# Tuning a helical minibinder against AlkB

The starting design is a 65-residue minibinder with two helices, which lie across strands and loops of AlkB, an alpha-ketoglutarate-dependent dioxygenase from Pseudomonadota. Every structure and binding outcome here is computed rather than measured.

Target sequence: MNLQLSLVTDERLPLVPDVEGGIWYQAGLVPHERQRQWFEALLAGTAWRSERRPMYEREVDVPRLMASHALDAPDLPAPLAEALAALRPVLAAPFTHVGLNLYRDGRDSVAPHNDRLPGLAPGQPIAILSLGDEREMLIRSKAPPHRPLRVPLAPGSLLVMSHASQKTHEHGIPKSPRAVGPRISLAFRVRAGAANQPRMTPGQASPLLQTK

Starting binder: MSLDDFDDAADRDDLWRARQEVLRALRRYNRSQRRNGGRPDPRDYANFRRAVRRYLRQYRREMRQ

The predicted pose of the binder on its target:
């Protein structure tokens, strides 16, 4: 078998249907060697911050490291600009910001949650590109039956969540009992406000399928 | 047809089982890629694609109701 057949796939896997496109997954959006280069550059070059938040009467570390960038920033790291360009063939959303999370090992996690919708443009998706080592994402309905999906977020894969899905499903990255290496997630979002109008990309840009 | 019928069809055993099969094939494909420095076994890739096509056929049937 030709090794090039294994680098990229266009197979879109719908996981949760809704009127705004739902939640779907694409393995191998980015070739392994390309995502590894991005991973290494971002791991070494990002000003990672830890966050502490109140828990009862003490502060605890959030179990992951974080960074964020406006996508129109003049000093946007090249891997992030390249990652954004890799999304354009599959998503026409006018992303404004990218949030980075570093899961250093299996002890880092994020509990089941939703993105905070008041800060996001209605009808616009959240795109999560994964770099580094694989982690499972848990996706579960808020209403019965609460059957969870366990989606393996491989390096170079894309997970897309509709705005509507944040009202119906939660998602999280559970701690891993097995030894795993570090993972970086790139979460692209369209923030509400002056930047919430769609932008056309060069060439044939497909509008997002909306409920209208 | 009622909205409950559509919801039940989307969550019924056939679609759910097909989704589990594609996720199982995906895990095998991912493991193969990881072991081989980003170069998955061609059989694991072919099995994953086959599972995806079967799932999509079932998904489209269920969404047409």
């Amino acid at each position: 078998m030709n090794l090039q057949l294994s680098l990229v796939t266009d197979e879109r896997l719908p996981l949760v249907p809704d009127v705004e496109g739902g939640i779907w997954y694409q393995a191998g959006l980015v070739p392994h060697e390309r995502q590894r280069q991005w991973f290494e550059a971002l791991l070494a070059g990002t000003a990672w911050r830890s966050e502490r938040r109140p828990m009862y009467e003490r502060e605890v570390d959030v179990p992951r490291l974080m960074a964020s960038h406006a996508l129109d920033a003049p000093d946007l790291p090249a891997p992030l600009a390249e990652a954004l360009a890799a999304l354009r063939p599959v998503l026409a959303a006018p992303f404004t910001h990218v949030g980075l999370n570093l899961y250093r090992d299996g002890r880092d996690s994020v509990a089941p949650h939703n993105d905070r919708l008041p800060g996001l443009a209605p009808g616009q998706p959240i795109a999560i590109l994964s770099l580094g080592d694989e982690r499972e994402m848990l996706i579960r309905s808020k209403a019965p039956p609460h059957r969870p999906l366990r989606v393996p977020l491989a390096p170079g894969s894309l997970l897309v969540m509709s705005h509507a899905s944040q009202k119906t499903h939660e998602h999280g990255i559970p701690k891993s009992p097995r030894a795993v290496g570090p993972r970086i997630s790139l979460a692209f979002r369209v923030r509400a406000g002056a930047a919430n109008q769609p932008r056309m990309t060069p060439g044939q840009a497909s509008p997002l399928l909306q409920t209208k | 047809m009622s909205l409950d019928d559509f919801d039940d069809a989307a969550d019924r055993d056939d679609l759910w089982r097909a989704r589990q099969e594609v996720l199982r094939a995906l895990r095998r494909y991912n493991r193969s890629q990881r072991r081989n420095g980003g170069r998955p076994d061609p059989r694991d890739y072919a099995n994953f694609r086959r599972a995806v096509r079967r799932y999509l056929r079932q998904y489209r049937r269920e969404m047409r109701q």

On binder helix 1, W16 lies against target R147, and R19 hydrogen-bonds to the backbone of target L15. Binder V22 covers target L13, and L26 rests on target Y25 and P152. Farther along, R27 and R34 form salt bridges with target E136 and E134, respectively. Helix 2 follows the target's N-terminal stretch, with binder Y55, L56 and Y59 gathered around target P14.

Each variant is made from the best design so far and compared with it. That design is called the reference, and at first it is the starting binder.

## 1. Q20→E

Binder Q20, on helix 1, only grazes target L149. With glutamate here, predicted affinity is essentially unchanged, and the reference keeps Q20.

E20 brushes target P148 and L149. The binder shifts, bringing its R19 against target L15 and its Y59 against target P17, but the added charge finds no partner, which may explain the lack of benefit.

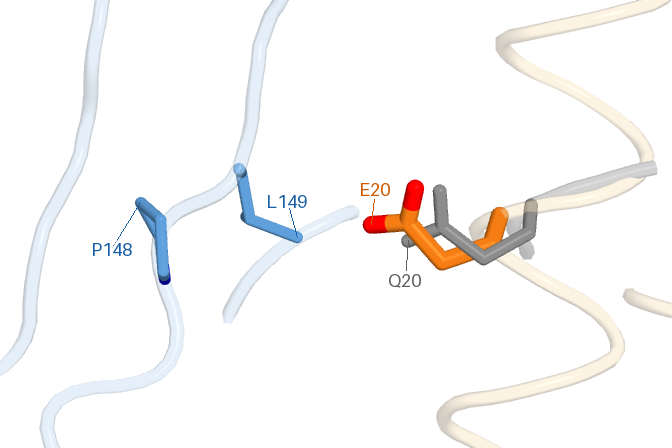
Q20→E beside target P148 and L149, with the old side chain in gray, the new one in orange and target residues in blue. Throughout, dashed lines are the polar contacts of just the one model drawn; the text goes by what most predictions agree on, which may be fewer bonds.

## 2. N30→L and R34→Q

Both helix 1 residues engage target E134, N30 through a hydrogen bond and R34 through a salt bridge. N30 also touches target A154. Predicted affinity falls when the two are replaced, so the pair is dropped.

The variant has no reliably predicted placement. Leucine cannot hydrogen-bond through its side chain and glutamine has no charge, so weakening both links to E134 is a plausible cause, though neither mutation can be blamed individually.

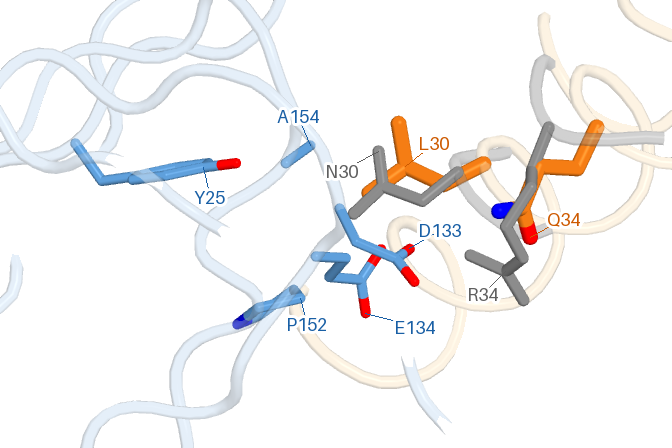
N30→L and R34→Q with target Y25, D133, E134, P152 and A154.

## 3. F48→Y

F48, on binder helix 2, makes no consistent contact with the target. Adding a hydroxyl to its ring is expected to enhance affinity, and Y48 joins the reference.

The tyrosine just reaches target L13. A more polar ring may suit the rim of an interface, but so faint a contact does not explain the gain.

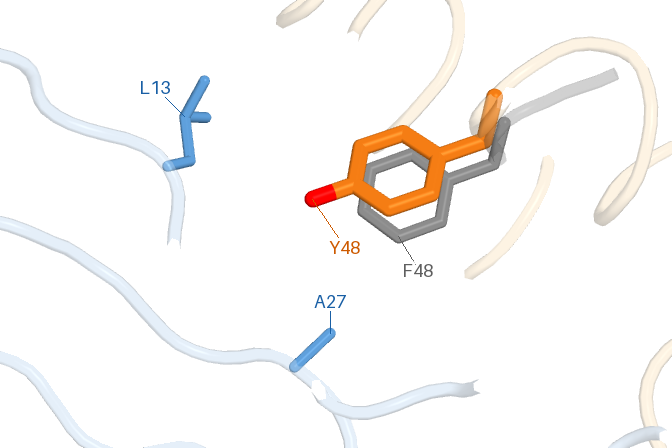
F48→Y with target L13 and A27.

## 4. V52→R

In the reference, V52 on helix 2 makes only light contact with target E11. Predicted affinity rises with arginine, which is carried forward.

R52 lies against E11 and hydrogen-bonds to the backbone of target R12. A long, positive side chain probably suits this acidic neighborhood, and it can reach a backbone oxygen to which valine offers nothing.

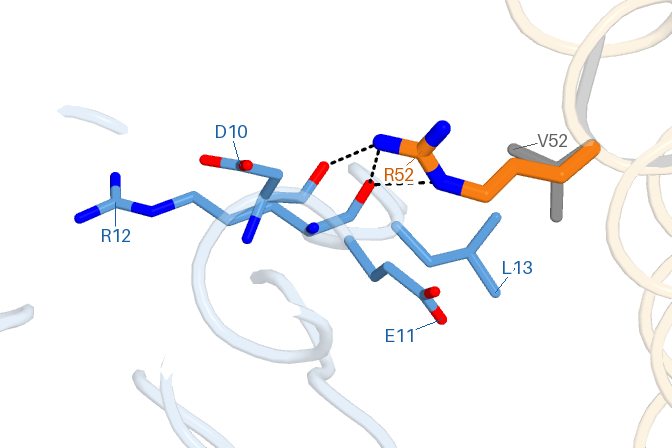
V52→R with target D10, E11, R12 and L13.

## 5. V22→F

Binder V22, on helix 1, sits against target L13. Enlarging it to phenylalanine makes predicted affinity fall sharply, and valine stays.

The prediction no longer settles on a trustworthy pose. Both side chains are hydrophobic, so the likely problem is size: a rigid ring in a space fitted to valine could hold the helix off the target.

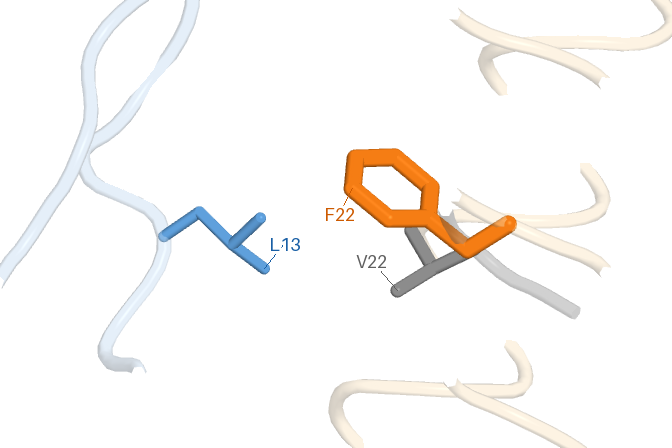
V22→F beside target L13.

## 6. D13→R

In the reference, D13 on binder helix 1 forms a salt bridge with target R147. Reversing its charge leaves predicted affinity about level, and the mutation is not adopted.

R13 finds no lasting contact. Elsewhere, binder R27 gains packing against target R150, while N30 loses its packing against target A154. The salt bridge appears dispensable, as charge pairs exposed to water often are.

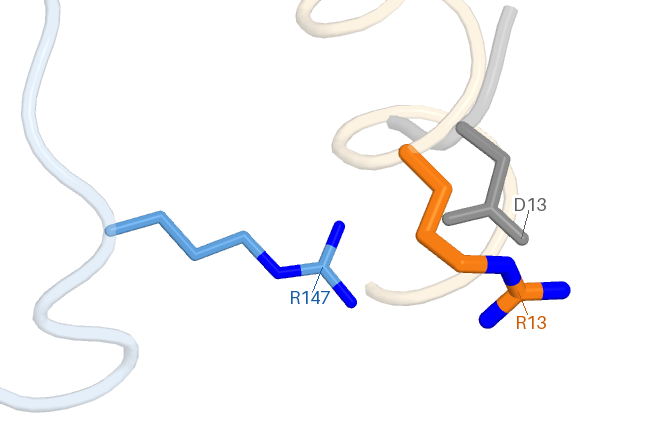
D13→R beside target R147.

## 7. R12→Y, L26→N, R34→K and Y59→F

On binder helix 1, R12 has no regular partner, L26 covers target Y25 and P152, and R34 pairs with target E134. On helix 2, Y59 rests on target P14 and P17. Together these mutations are expected to reduce affinity greatly, and none is kept.

Y12 reaches target P145, K34 pairs with target D133 instead, and F59 retains both proline contacts. N26 keeps P152 but loses Y25. Putting a polar amide on that hydrophobic patch is a reasonable suspect, although this variant does not isolate it.

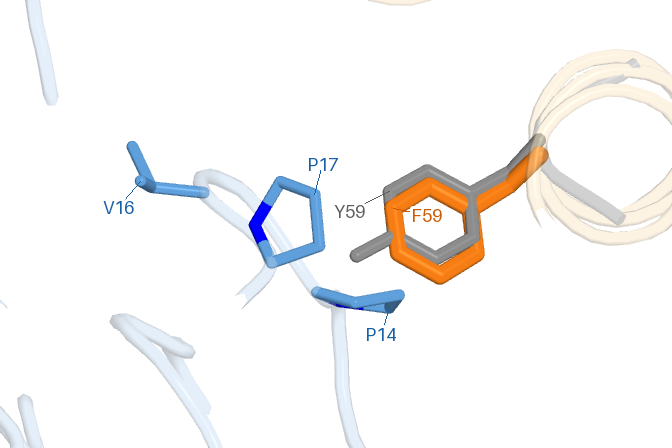
Y59→F with target P14, V16 and P17.

## 8. M1→Y, Y45→K, Y48→L and Y59→F

Binder M1, at the N-terminus, and Y45, on helix 2, have no stable target contacts in the reference. Y48 grazes target L13, and Y59 covers target P14 and P17. Predicted affinity falls for this combination, so the reference stands.

The pose shifts, with Y1 brushing target R140, K45 and L48 unengaged, and F59 still on the prolines. Losing the previously helpful Y48 may contribute. Y59→F appears in this set and the last, but its own effect cannot be separated from those of its companions.

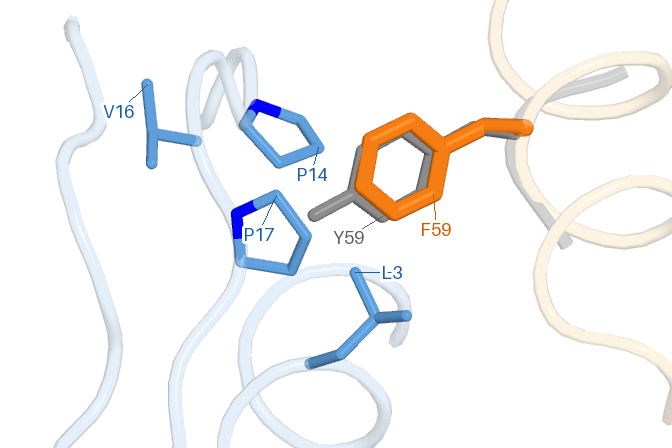
Y59→F with target L3, P14, V16 and P17.

## 9. R19→Q and Q33→R

On helix 1, R19 hydrogen-bonds to the backbone of target L15 and leans on target L149, while Q33 skims target H32. The double mutation raises predicted affinity and becomes the reference.

Q19 preserves both of the arginine's contacts, so they evidently need no positive charge. R33 only brushes target G28. A shorter, neutral side chain at position 19 might make the same bond at less cost in flexibility, but the contacts do not reveal which mutation helps.

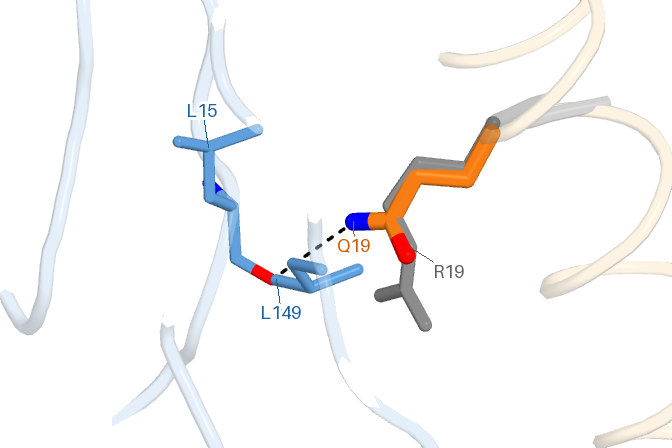
R19→Q with target L15 and L149.

## 10. L3→E, D13→R, R52→K and R61→K

Binder L3 on helix 1 and R61 on helix 2 lack steady partners. D13 pairs with target R147, and R52 contacts target E11 and the backbone of target R12. The four changes make little difference to predicted affinity and are set aside.

E3, R13 and K61 do not engage the target. K52 hydrogen-bonds to the backbones of target D10 and R12 and lies against target L13, suggesting that lysine can do much the same job as arginine here.

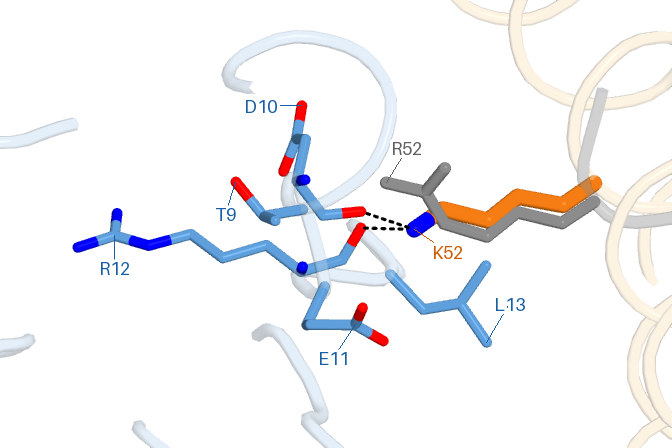
R52→K with target T9, D10, E11, R12 and L13.

## 11. L23→I

L23, on binder helix 1, lightly touches target L13, L15, R150 and P152. Predicted affinity holds steady with isoleucine, so the reference is unchanged.

I23 makes similarly faint contacts with target L149, R150 and P152. Moving the side chain's branch point seems to exchange one loose hydrophobic fit for another.

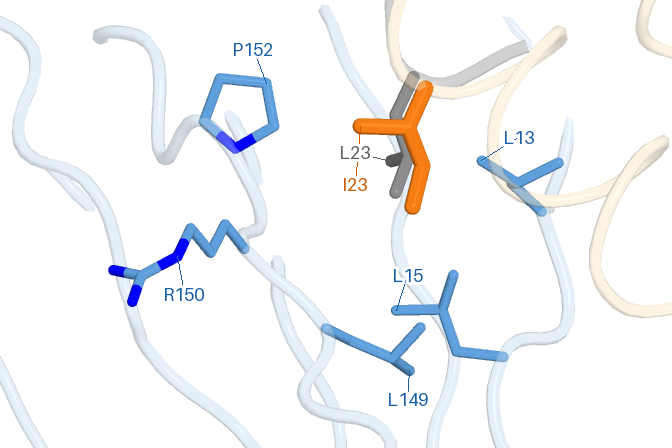
L23→I among target L13, L15, L149, R150 and P152.

## 12. D13→R

This charge reversal now comes in a reference containing Q19 and R33, where binder D13 still pairs with target R147. No appreciable change in affinity is expected, and D13 remains.

R13 again has no persistent contact. This time no other contacts change to compensate, which strengthens the inference that the salt bridge contributes little.

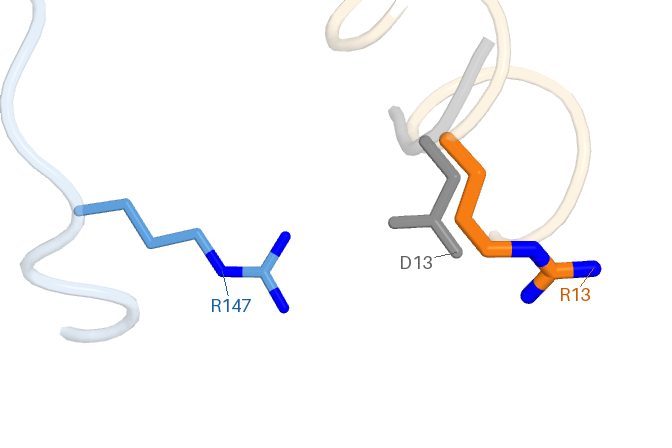
D13→R with target R147.

## 13. N30→W

In the current reference, N30 on helix 1 rests against target A154. Substituting tryptophan leaves predicted affinity roughly where it was, and the variant is not retained.

W30 lies against target E11, A27 and G28 in a shifted pose. Binder W16 and Q20 gain hydrogen bonds to the target backbone, and L23 settles on target L15. Meanwhile, L26 loses its packing with target P152, R27 its bond to target R150, and R52 its packing with target E11. The gains and losses plausibly cancel.

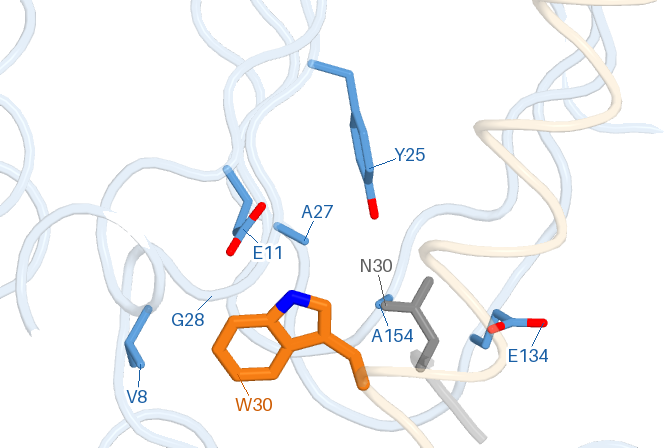
N30→W with target V8, E11, Y25, A27, G28, E134 and A154.

## 14. L3→W

Binder L3, near the start of helix 1, has no consistent target contact. Tryptophan here is predicted to be about neutral for affinity, so leucine stays.

W3 reaches target A143 and P144, and binder R52 adds contact with target L13. Extra packing at the edge of the site apparently need not strengthen the complex.

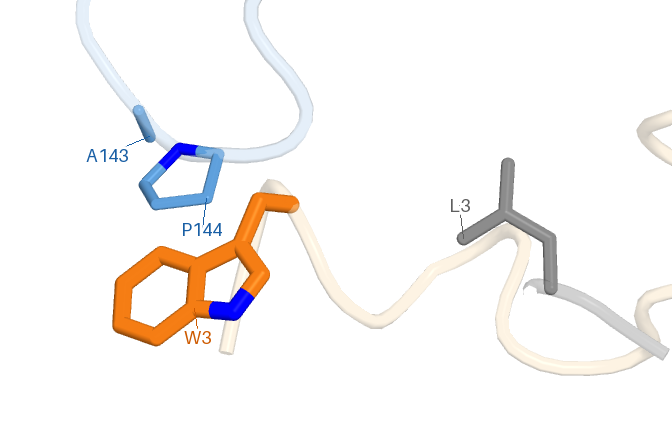
L3→W near target A143 and P144, with the old binder overlaid on the new pose.

## 15. D13→Q

This mutation neutralizes binder D13, the salt-bridge partner of target R147. Predicted affinity hardly moves, and neither does the reference.

Q13 hydrogen-bonds to R147 instead. Negative, neutral and positive residues all fare alike at this position, so it probably carries little of the interface.

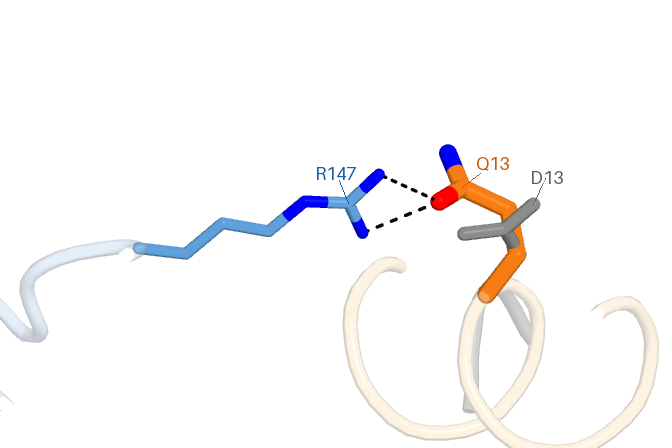
D13→Q beside target R147.

## 16. L3→F, L26→F, R33→K and R52→Q

Binder L3 is unengaged, L26 covers target Y25 and P152, R33 grazes target G28, and R52 contacts target E11 and R12. A steep fall in predicted affinity follows, and all four mutations are discarded.

The binder adopts a different pose. F3 lodges in another target patch, including V110, L138 and I173. F26 touches target L13, Y25 and A27, K33 pairs with target E11, and Q52 lies on target P14. These contacts apparently cannot replace the original arrangement. Added bulk at 26 or the lost backbone bond at 52 could be responsible, but neither is tested alone.

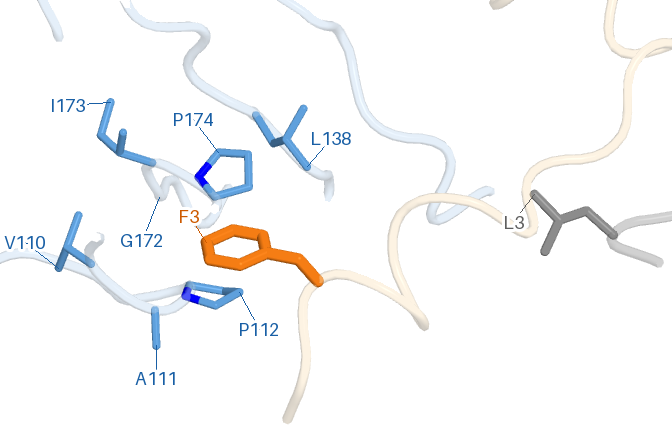
L3→F with target V110, A111, P112, L138, G172, I173 and P174, with the old binder overlaid on the new pose.

## 17. D13→R and L23→I

On helix 1, D13 pairs with target R147, and L23 loosely contacts target L13, L15, R150 and P152. Changing both yields much the same predicted affinity, leaving the reference in place.

R13 gives up the salt bridge, while I23 now sits firmly against target L149. Each mutation is neutral alone, and they show no sign of cooperating.

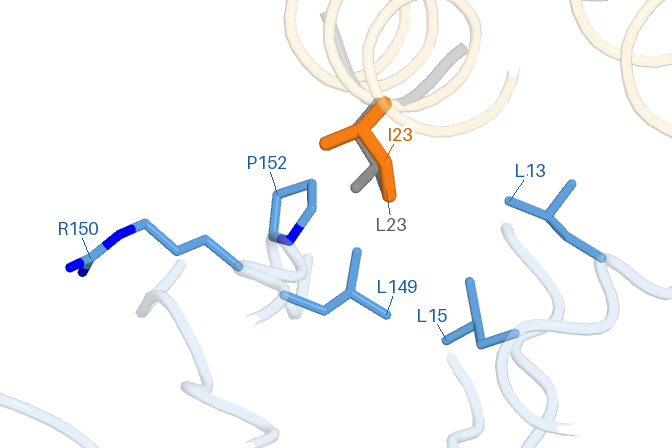
L23→I with target L13, L15, L149, R150 and P152.

## 18. L23→I, Y29→E, N30→L and M63→Q

On helix 1, L23 has its loose contacts around target L15 and P152, Y29 skims target A27, and N30 touches target A154. M63, on helix 2, rests on target P17. This set is expected to enhance affinity, and it becomes the reference.

I23 lies against target L149, E29 hydrogen-bonds to target T9, and L30 covers target P152 and A154, while Q63 only brushes P17. The pose shifts so that binder R33 forms a salt bridge with target D10 and binder P40 and Y45 meet target L7, although R52 loses its packing with target E11.

Better hydrophobic coverage and a broader hold on the target's N-terminal stretch probably both help, but no single mutation can take the credit. N30→L also appears in the unfavorable variant 2, where R34 is lost, so its value may depend on its neighbors.

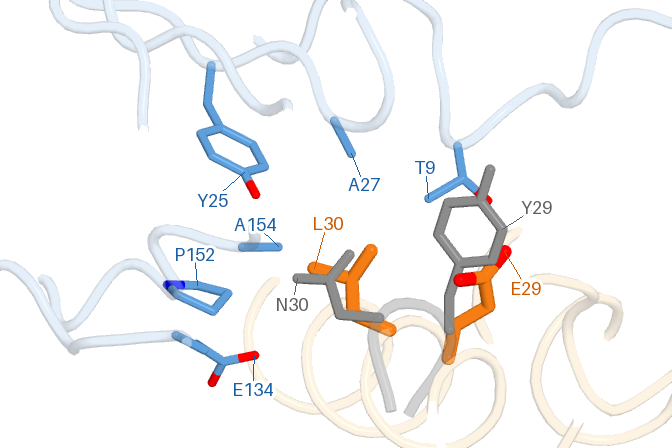
N30→L and Y29→E with target T9, Y25, A27, E134, P152 and A154.

## The resulting design

Variant 18 is the best overall, with predicted affinity far above that of the start. It carries R19→Q, L23→I, Y29→E, N30→L, Q33→R, F48→Y, V52→R and M63→Q, and its interface is modelled with confidence.

Final binder: MSLDDFDDAADRDDLWRAQQEVIRALRRELRSRRRNGGRPDPRDYANYRRARRRYLRQYRREQRQ

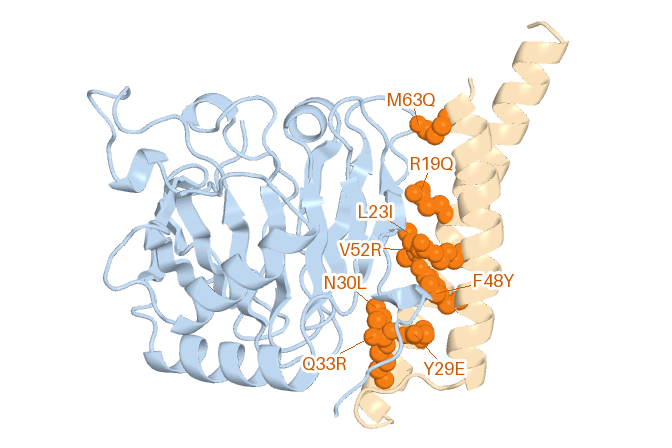
The final complex, with the target in pale blue, the binder in pale orange and side chains that differ from the start as orange spheres.

## What this target wants from a binder

On helix 1, the predictions favor moderately sized aliphatic side chains: valine at 22, I23 against target L149, L26 against target Y25 and P152, and L30 against target P152 and A154. Polar contacts frame this patch. Binder Q19 bonds to the backbone of target L15, E29 bonds to target T9, and R27, R33 and R34 pair with target E136, D10 and E134, respectively.

On helix 2, they favor tyrosine at 48, which ends up against target V8 and T9, and a long, positive residue at 52 that reaches the backbone of target R12. Binder Y45 covers target L7 and V8, while Y55, L56 and Y59 surround target P14, though none of these four is tested alone.

The clearest thing to avoid is a bulky ring at binder position 22. Combinations that replace L26 or R34 also lower predicted affinity, with less certainty about the cause. Little is expected from changing the charge at binder positions 13 or 20, or from adding tryptophan at 3 or 30 merely to make more contacts.